# Mutations in a minibinder against a Rhodobacterales DUF3489 protein

The starting design was a helical, 70-residue minibinder modelled against a DUF3489 domain-containing protein from Rhodobacterales.

Target sequence: MSKPKQTKTETVRAMLAQPQGASLEAICKATGWQPHSARAVLSGFRKAGYQIERSAPERGKTSGSIYRITAEPEAAE

Starting binder: MSEREVREAVDEDEGAAERLVRRAGSREAARLYREYMRLFSQDLKSDATYDRMQSLMNEIIRIVARRLAN

Computed backbone of the complex, before any changes:
Amino acid sequence: MSKPKQTKTETVRAMLAQPQGASLEAICKATGWQPHSARAVLSGFRKAGYQIERSAPERGKTSGSIYRITAEPEAAE
Amino acid sequence: MSEREVREAVDEDEGAAERLVRRAGSREAARLYREYMRLFSQDLKSDATYDRMQSLMNEIIRIVARRLAN
């Protein structure tokens, strides 16, 4: 069932749930948040029980680490 | 340190904010940083909570930059 509205946090979850995942930069652009807040979002998901895989880009590039949800929390509210 | 330099350090390393707040010696920045970290440690948060965290960090950065400017 649909919820009343989609939050920025739900948007981030949807981005991370995609097969390609999302970079920190993509998360910031989708939400309007700064990198420290985007990291807080990832930390919040991990604390809630999501497993999030980080994939670095190949060689040399430090920007563009890709985050992807690999497991969801078992708890349901 | 300029606001830009403080912001860049904070954006790259979570430990940087704690060290810079401590170095600045500001009770107000320390209070704001404790609140920021309290929110940071929560599970899933609302959009408003993330917006508040951004506001807190922006104010922290301003205070720290002032204190650490010559």

Binder helix 4 supplied most of the interface, with D47, Y50, D51, Q54 and M57 spread between target T7–T9 and W33–V41. From helix 1, V10 and D11 met target P35, H36 and R39, while binder F40 and L44 lay along the target helix between A40 and A48. All structures and effects on binding described here came from prediction, not from laboratory tests.

## D43G

Binder loop residue D43, which only grazed target G44 and K47, became glycine. The variant was a predicted winner for binding, and D43G was carried forward. G43 stayed at the margin, but its neighbour L44 now packed against target G44. Glycine's flexible backbone may have let the leucine settle closer.

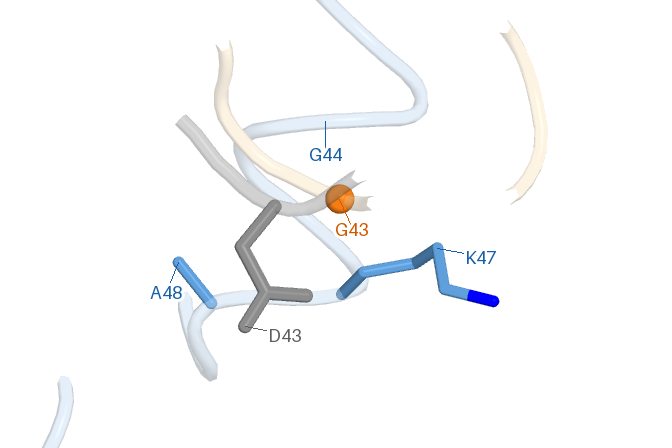
D43G near target G44, K47 and A48, with the old side chain in gray, the new residue in orange and target residues in blue. Each close-up shows one of several predicted models, with close polar atoms joined by dashes; the description keeps to bonds found in a majority of the models.

## R7K

In binder helix 1, lysine replaced R7, a hydrogen-bond partner of target Q34. Following this mutation, the binder was expected to hold about as tightly as the best design so far, which was retained. K7 only brushed target Q34, while binder E12 gained a salt bridge to target K61 and a backbone hydrogen bond to target T62, possibly offsetting the loss.

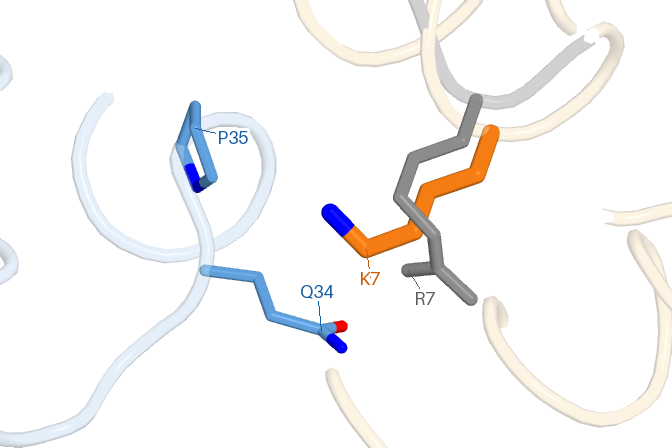
R7K beside target Q34 and P35.

## Y36M and Q54H

Binder Y36, which skimmed target H36 and A40, became methionine, and Q54 became histidine. Q54 had nestled among target W33, Q34, H36 and S37, hydrogen-bonding to S37 and the Q34 backbone. Predicted engagement faded sharply, and the binder could not be placed reliably. A rigid ring may not reproduce glutamine's hydrogen bonds, although Y36M could also have contributed.

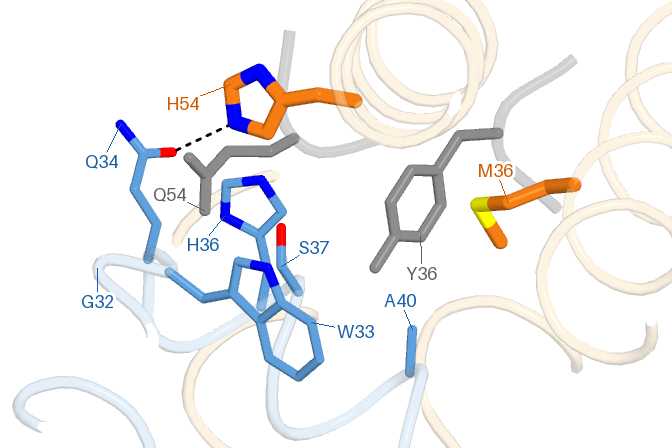
Q54H and Y36M with target G32, W33, Q34, H36, S37 and A40.

## D11L, E14D and Q54R

This variant combined D11L, E14D and Q54R. Binder D11 had rested on target P35 and bonded through its backbone to target R39, which binder E14 grazed; Q54 had bridged target Q34 and S37. The computed verdict was strongly detrimental, with no dependable binding position. Arginine may be too long for the glutamine's site, but its effect was not isolated.

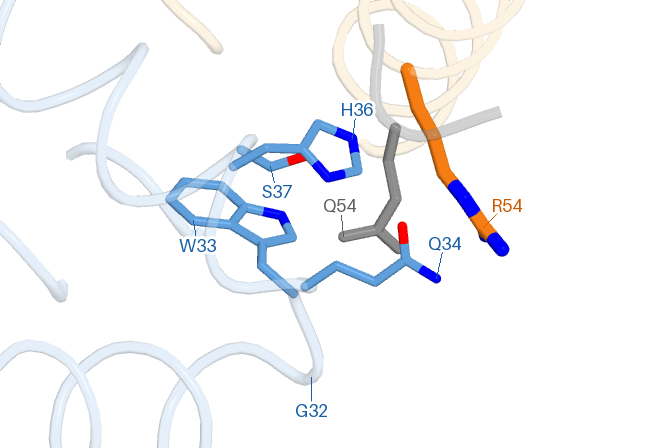
Q54R with target G32, W33, Q34, H36 and S37.

## K45G and A65G

Glycines replaced binder K45, a loop residue lightly touching target T9, and A65, a helix 4 residue with no consistent target contact. The pair came out ahead in predicted binding and joined D43G. Neither glycine added a contact, but binder M53 now rested against target A40. A more flexible loop may have let helix 4 adjust, though neither mutation was tested alone.

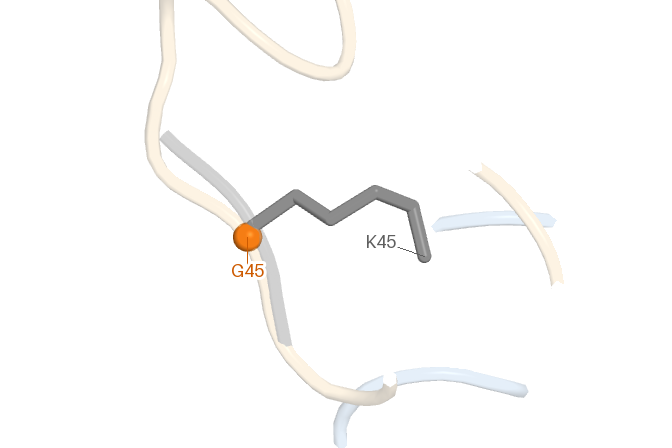
K45G, with no target residue close enough to be drawn.

## L44H and M53F

Binder L44, lying against target G44, F45 and A48, became histidine, and M53, over target A40, became phenylalanine. Afterwards the binder was predicted to hold far less tightly. H44 kept only target A48, whereas F53 still met target A40. Binder E14 lost its packing against target R39, and Q54 traded packing against target S37 for a backbone hydrogen bond. Polar histidine plausibly suited the nonpolar patch poorly, but the bulkier F53 may have shared responsibility.

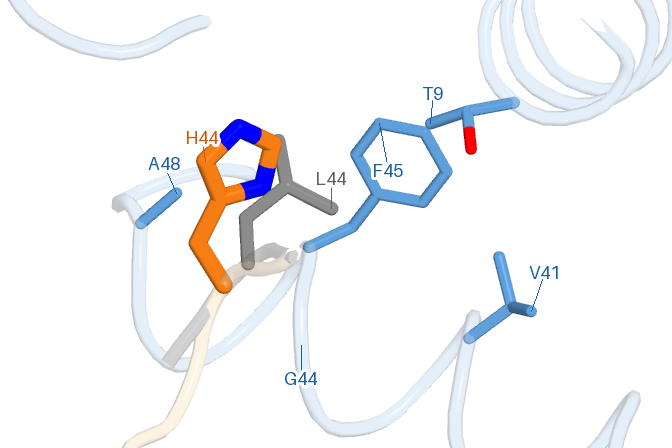
L44H among target T9, V41, G44, F45 and A48.

## D11N

Asparagine replaced binder D11, removing a charge beside target P35 and R39. Modelled engagement remained about steady, and the best design so far stood. N11 kept both contacts and added a hydrogen bond to the backbone of target H36, while binder D47 stopped packing against target W33. The extra bond brought no evident net benefit.

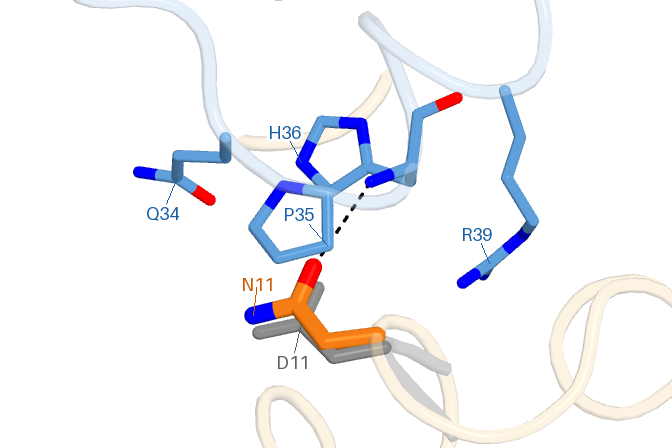
D11N beside target Q34, P35, H36 and R39.

## R7K, Y36V and D47Q

R7K and Y36V altered binder residues that had bonded to target Q34 and skimmed target H36 and A40, respectively. D47Q altered one that lay against target T7, K8 and W33 and hydrogen-bonded to T9 and the backbones of K8 and T9. This combination lost heavily in predicted binding, leaving the binder's placement uncertain. Short, charged aspartate suits the exposed backbone amides at the start of a helix, and glutamine may fit them poorly, although the other mutations were not ruled out.

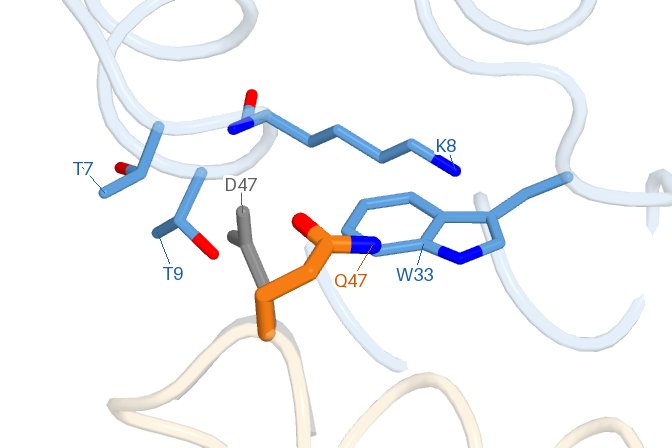
D47Q, with the variant laid onto the earlier design's pose, beside target T7, K8, T9 and W33.

## S41Y and D47W

Binder S41, in helix 3 and just within reach of target K47, became tyrosine; D47, bonded to target K8 and T9, became tryptophan. The computed effect was strongly detrimental. Y41 made a backbone hydrogen bond to target K47, but W47 retained only packing against target K8. Binder R7 and F40 also lost hydrogen bonds to target Q34 and K47, respectively. Loss of the aspartate's polar network seemed the likeliest cause.

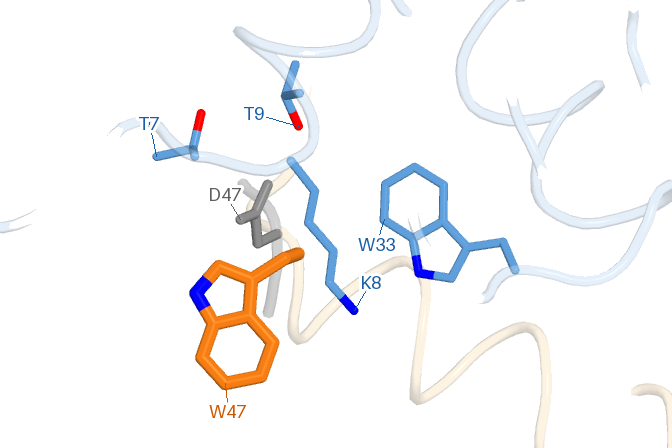
D47W with target T7, K8, T9 and W33.

## G43D and D47G

Binder G43, at the fringe of target G44 and K47, reverted to aspartate, while D47G removed the side chain bonded to target K8 and T9. The variant was a predicted loser by a wide margin. D43 made no lasting contact, and G47 had only a backbone hydrogen bond to target T9. Binder R7 lost its bond to target Q34, and Q54 its hold on target S37. Both mutations probably mattered, since one undid an earlier gain and the other dismantled a polar anchor.

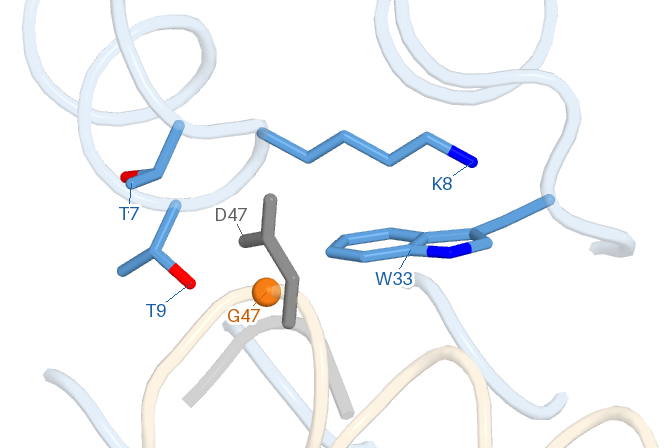
D47G with target T7, K8, T9 and W33.

## D11Q and E14W

Glutamine replaced binder D11, beside target P35 and R39, and tryptophan replaced loop residue E14, which lay against target R39. Following these mutations, the binder was expected to bind less tightly. Q11 preserved the old contacts, whereas W14 only brushed target H36 and R39. Removing an acidic side chain next to the arginine may explain the decline, though D11Q was not tested separately.

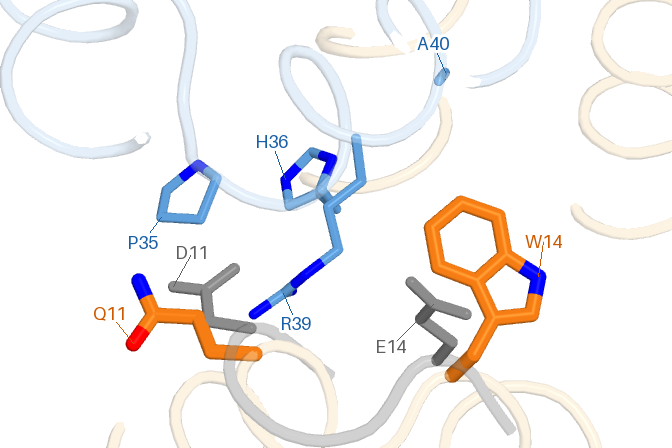
D11Q and E14W near target P35, H36, R39 and A40.

## F40E

Glutamate replaced binder F40, a helix 3 residue that covered target A40 and S43 and bonded through its backbone to target K47. Predicted engagement stayed roughly level, and the mutation was not kept. E40 formed a hydrogen bond to target S43 and a salt bridge with target K47, which apparently compensated for the lost packing.

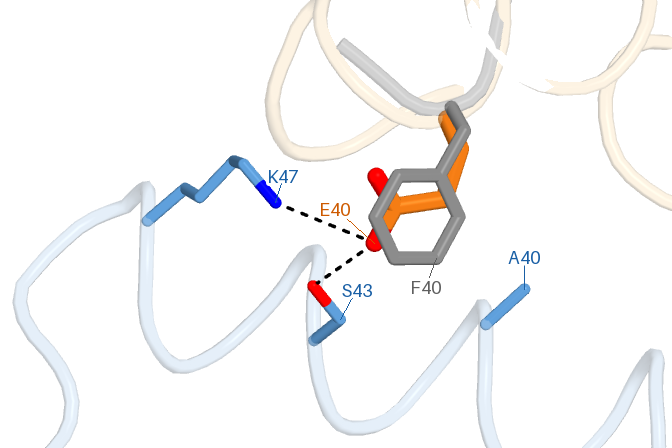
F40E beside target A40, S43 and K47.

## D11T, F40I and G43E

This variant made D11T opposite target P35 and R39, F40I opposite target A40, S43 and K47, and G43E near target G44 and K47. The computed verdict was detrimental. T11 kept the earlier contacts, I40 kept the packing without the backbone bond, and E43 remained peripheral. Binder L44 exchanged target A48 for target T9, suggesting that the loop shifted without its glycine, although no single mutation could be blamed.

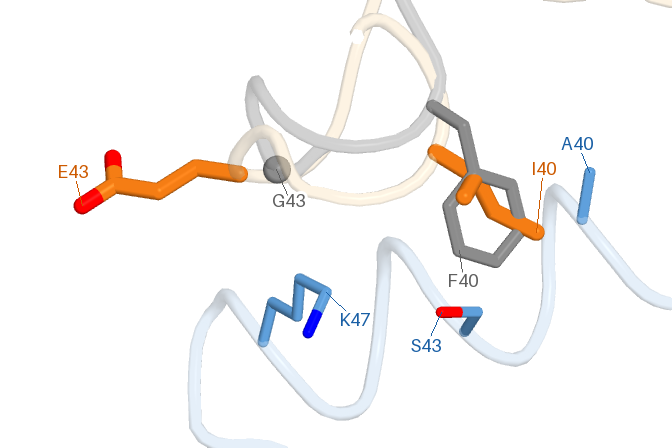
F40I and G43E with target A40, S43 and K47.

## D11V and M57A

Binder D11, next to target P35 and R39, became valine, and M57, against target H36, became alanine. The pair fell far behind in predicted binding. Both new residues kept their partners, and binder Y50 and Q54 gained backbone hydrogen bonds to target S37, but V10 no longer packed against target H36. Thinner cover over that histidine was a plausible cause, to which either mutation could have contributed.

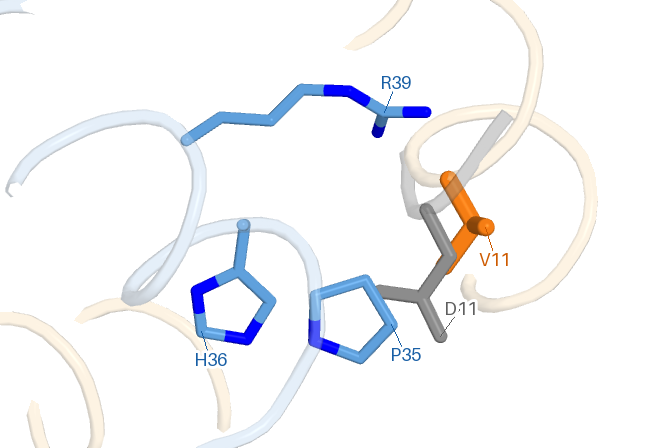
D11V beside target P35, H36 and R39.

## R7P, E12Q and D47L

R7P, E12Q and D47L changed binder residues that had, respectively, bonded to target Q34, grazed target R39 and bonded to target K8 and T9. The resulting binder was predicted to bind far more weakly, and no trustworthy complex emerged. Leucine cannot make aspartate's side-chain hydrogen bonds, and proline may also have distorted helix 1.

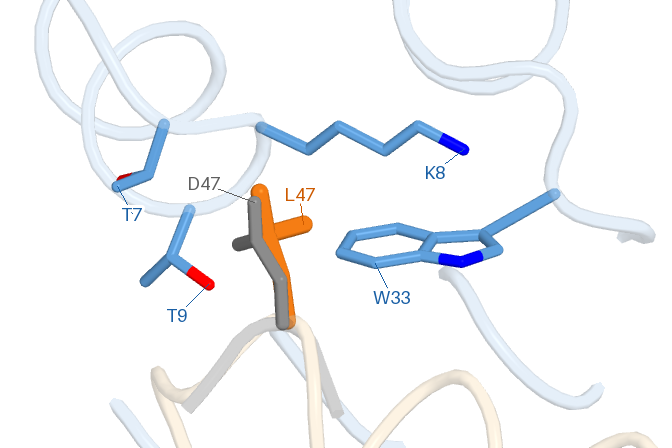
D47L, with the variant laid onto the earlier design's pose, beside target T7, K8, T9 and W33.

## D11N, D13E and S41A

D11N, facing target P35 and R39, was combined with D13E and S41A, at binder positions that lightly touched target R39 and K47, respectively. Modelled engagement intensified, and all three were kept. N11 again bonded to the backbone of target H36, while E13 and A41 stayed marginal. Binder R7 and N58 lost hydrogen bonds to target Q34, and D47 lost packing against target W33. Because D11N alone had been neutral, the contacts did not explain the gain.

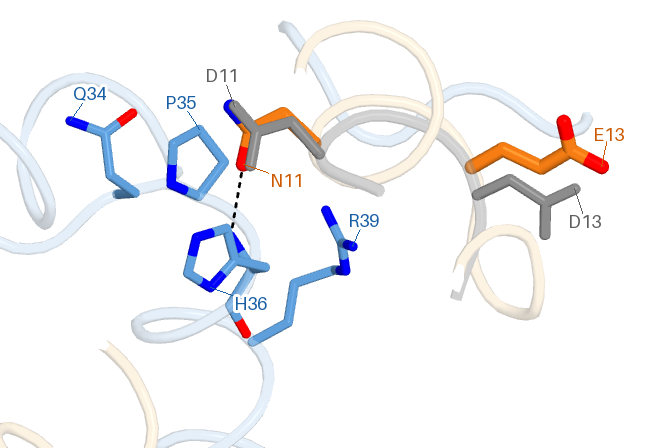
D11N and D13E near target Q34, P35, H36 and R39.

## The design with D11N, D13E, S41A, D43G, K45G and A65G

The best design overall carried these six mutations. It ranked far above the start in predicted binding, with a confidently modelled interface.

Final binder: MSEREVREAVNEEEGAAERLVRRAGSREAARLYREYMRLFAQGLGSDATYDRMQSLMNEIIRIVGRRLAN

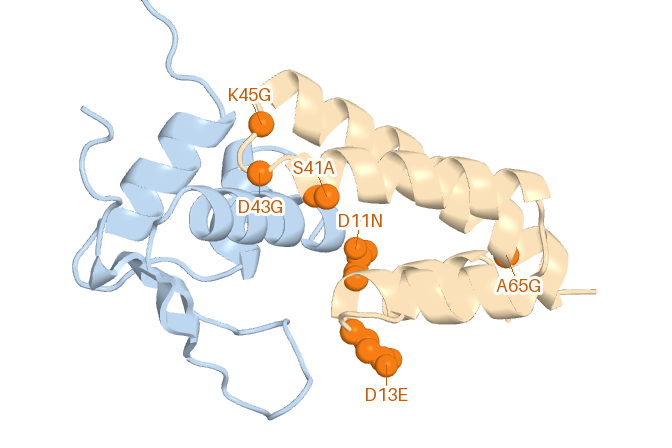
The whole final complex, with the target in pale blue, the binder in pale orange and side chains differing from the start as orange spheres.

## What the predictions favored

The predictions favored two polar anchors on binder helix 4: aspartate at 47 for target K8 and T9, and glutamine at 54 for target Q34 and S37. Around them, they favored nonpolar packing from L44 against target F45 and A48, M53 against target A40, and V10 and M57 against target H36. Binder Y50 and D51 supplied aromatic packing and a hydrogen bond to target W33, but were never varied.

The binder's edges were more permissive. Position 11 accepted aspartate or asparagine, and position 40 phenylalanine or glutamate. Glycine was preferred at 43 and, less certainly, at 45, and the best designs kept glutamate at 14, near target R39.

Replacing binder D47, Q54, L44, M53 or M57 appeared best avoided. Every such variant ranked far worse, although each carried more than one mutation, so the evidence was strongest for the repeatedly varied D47 and Q54.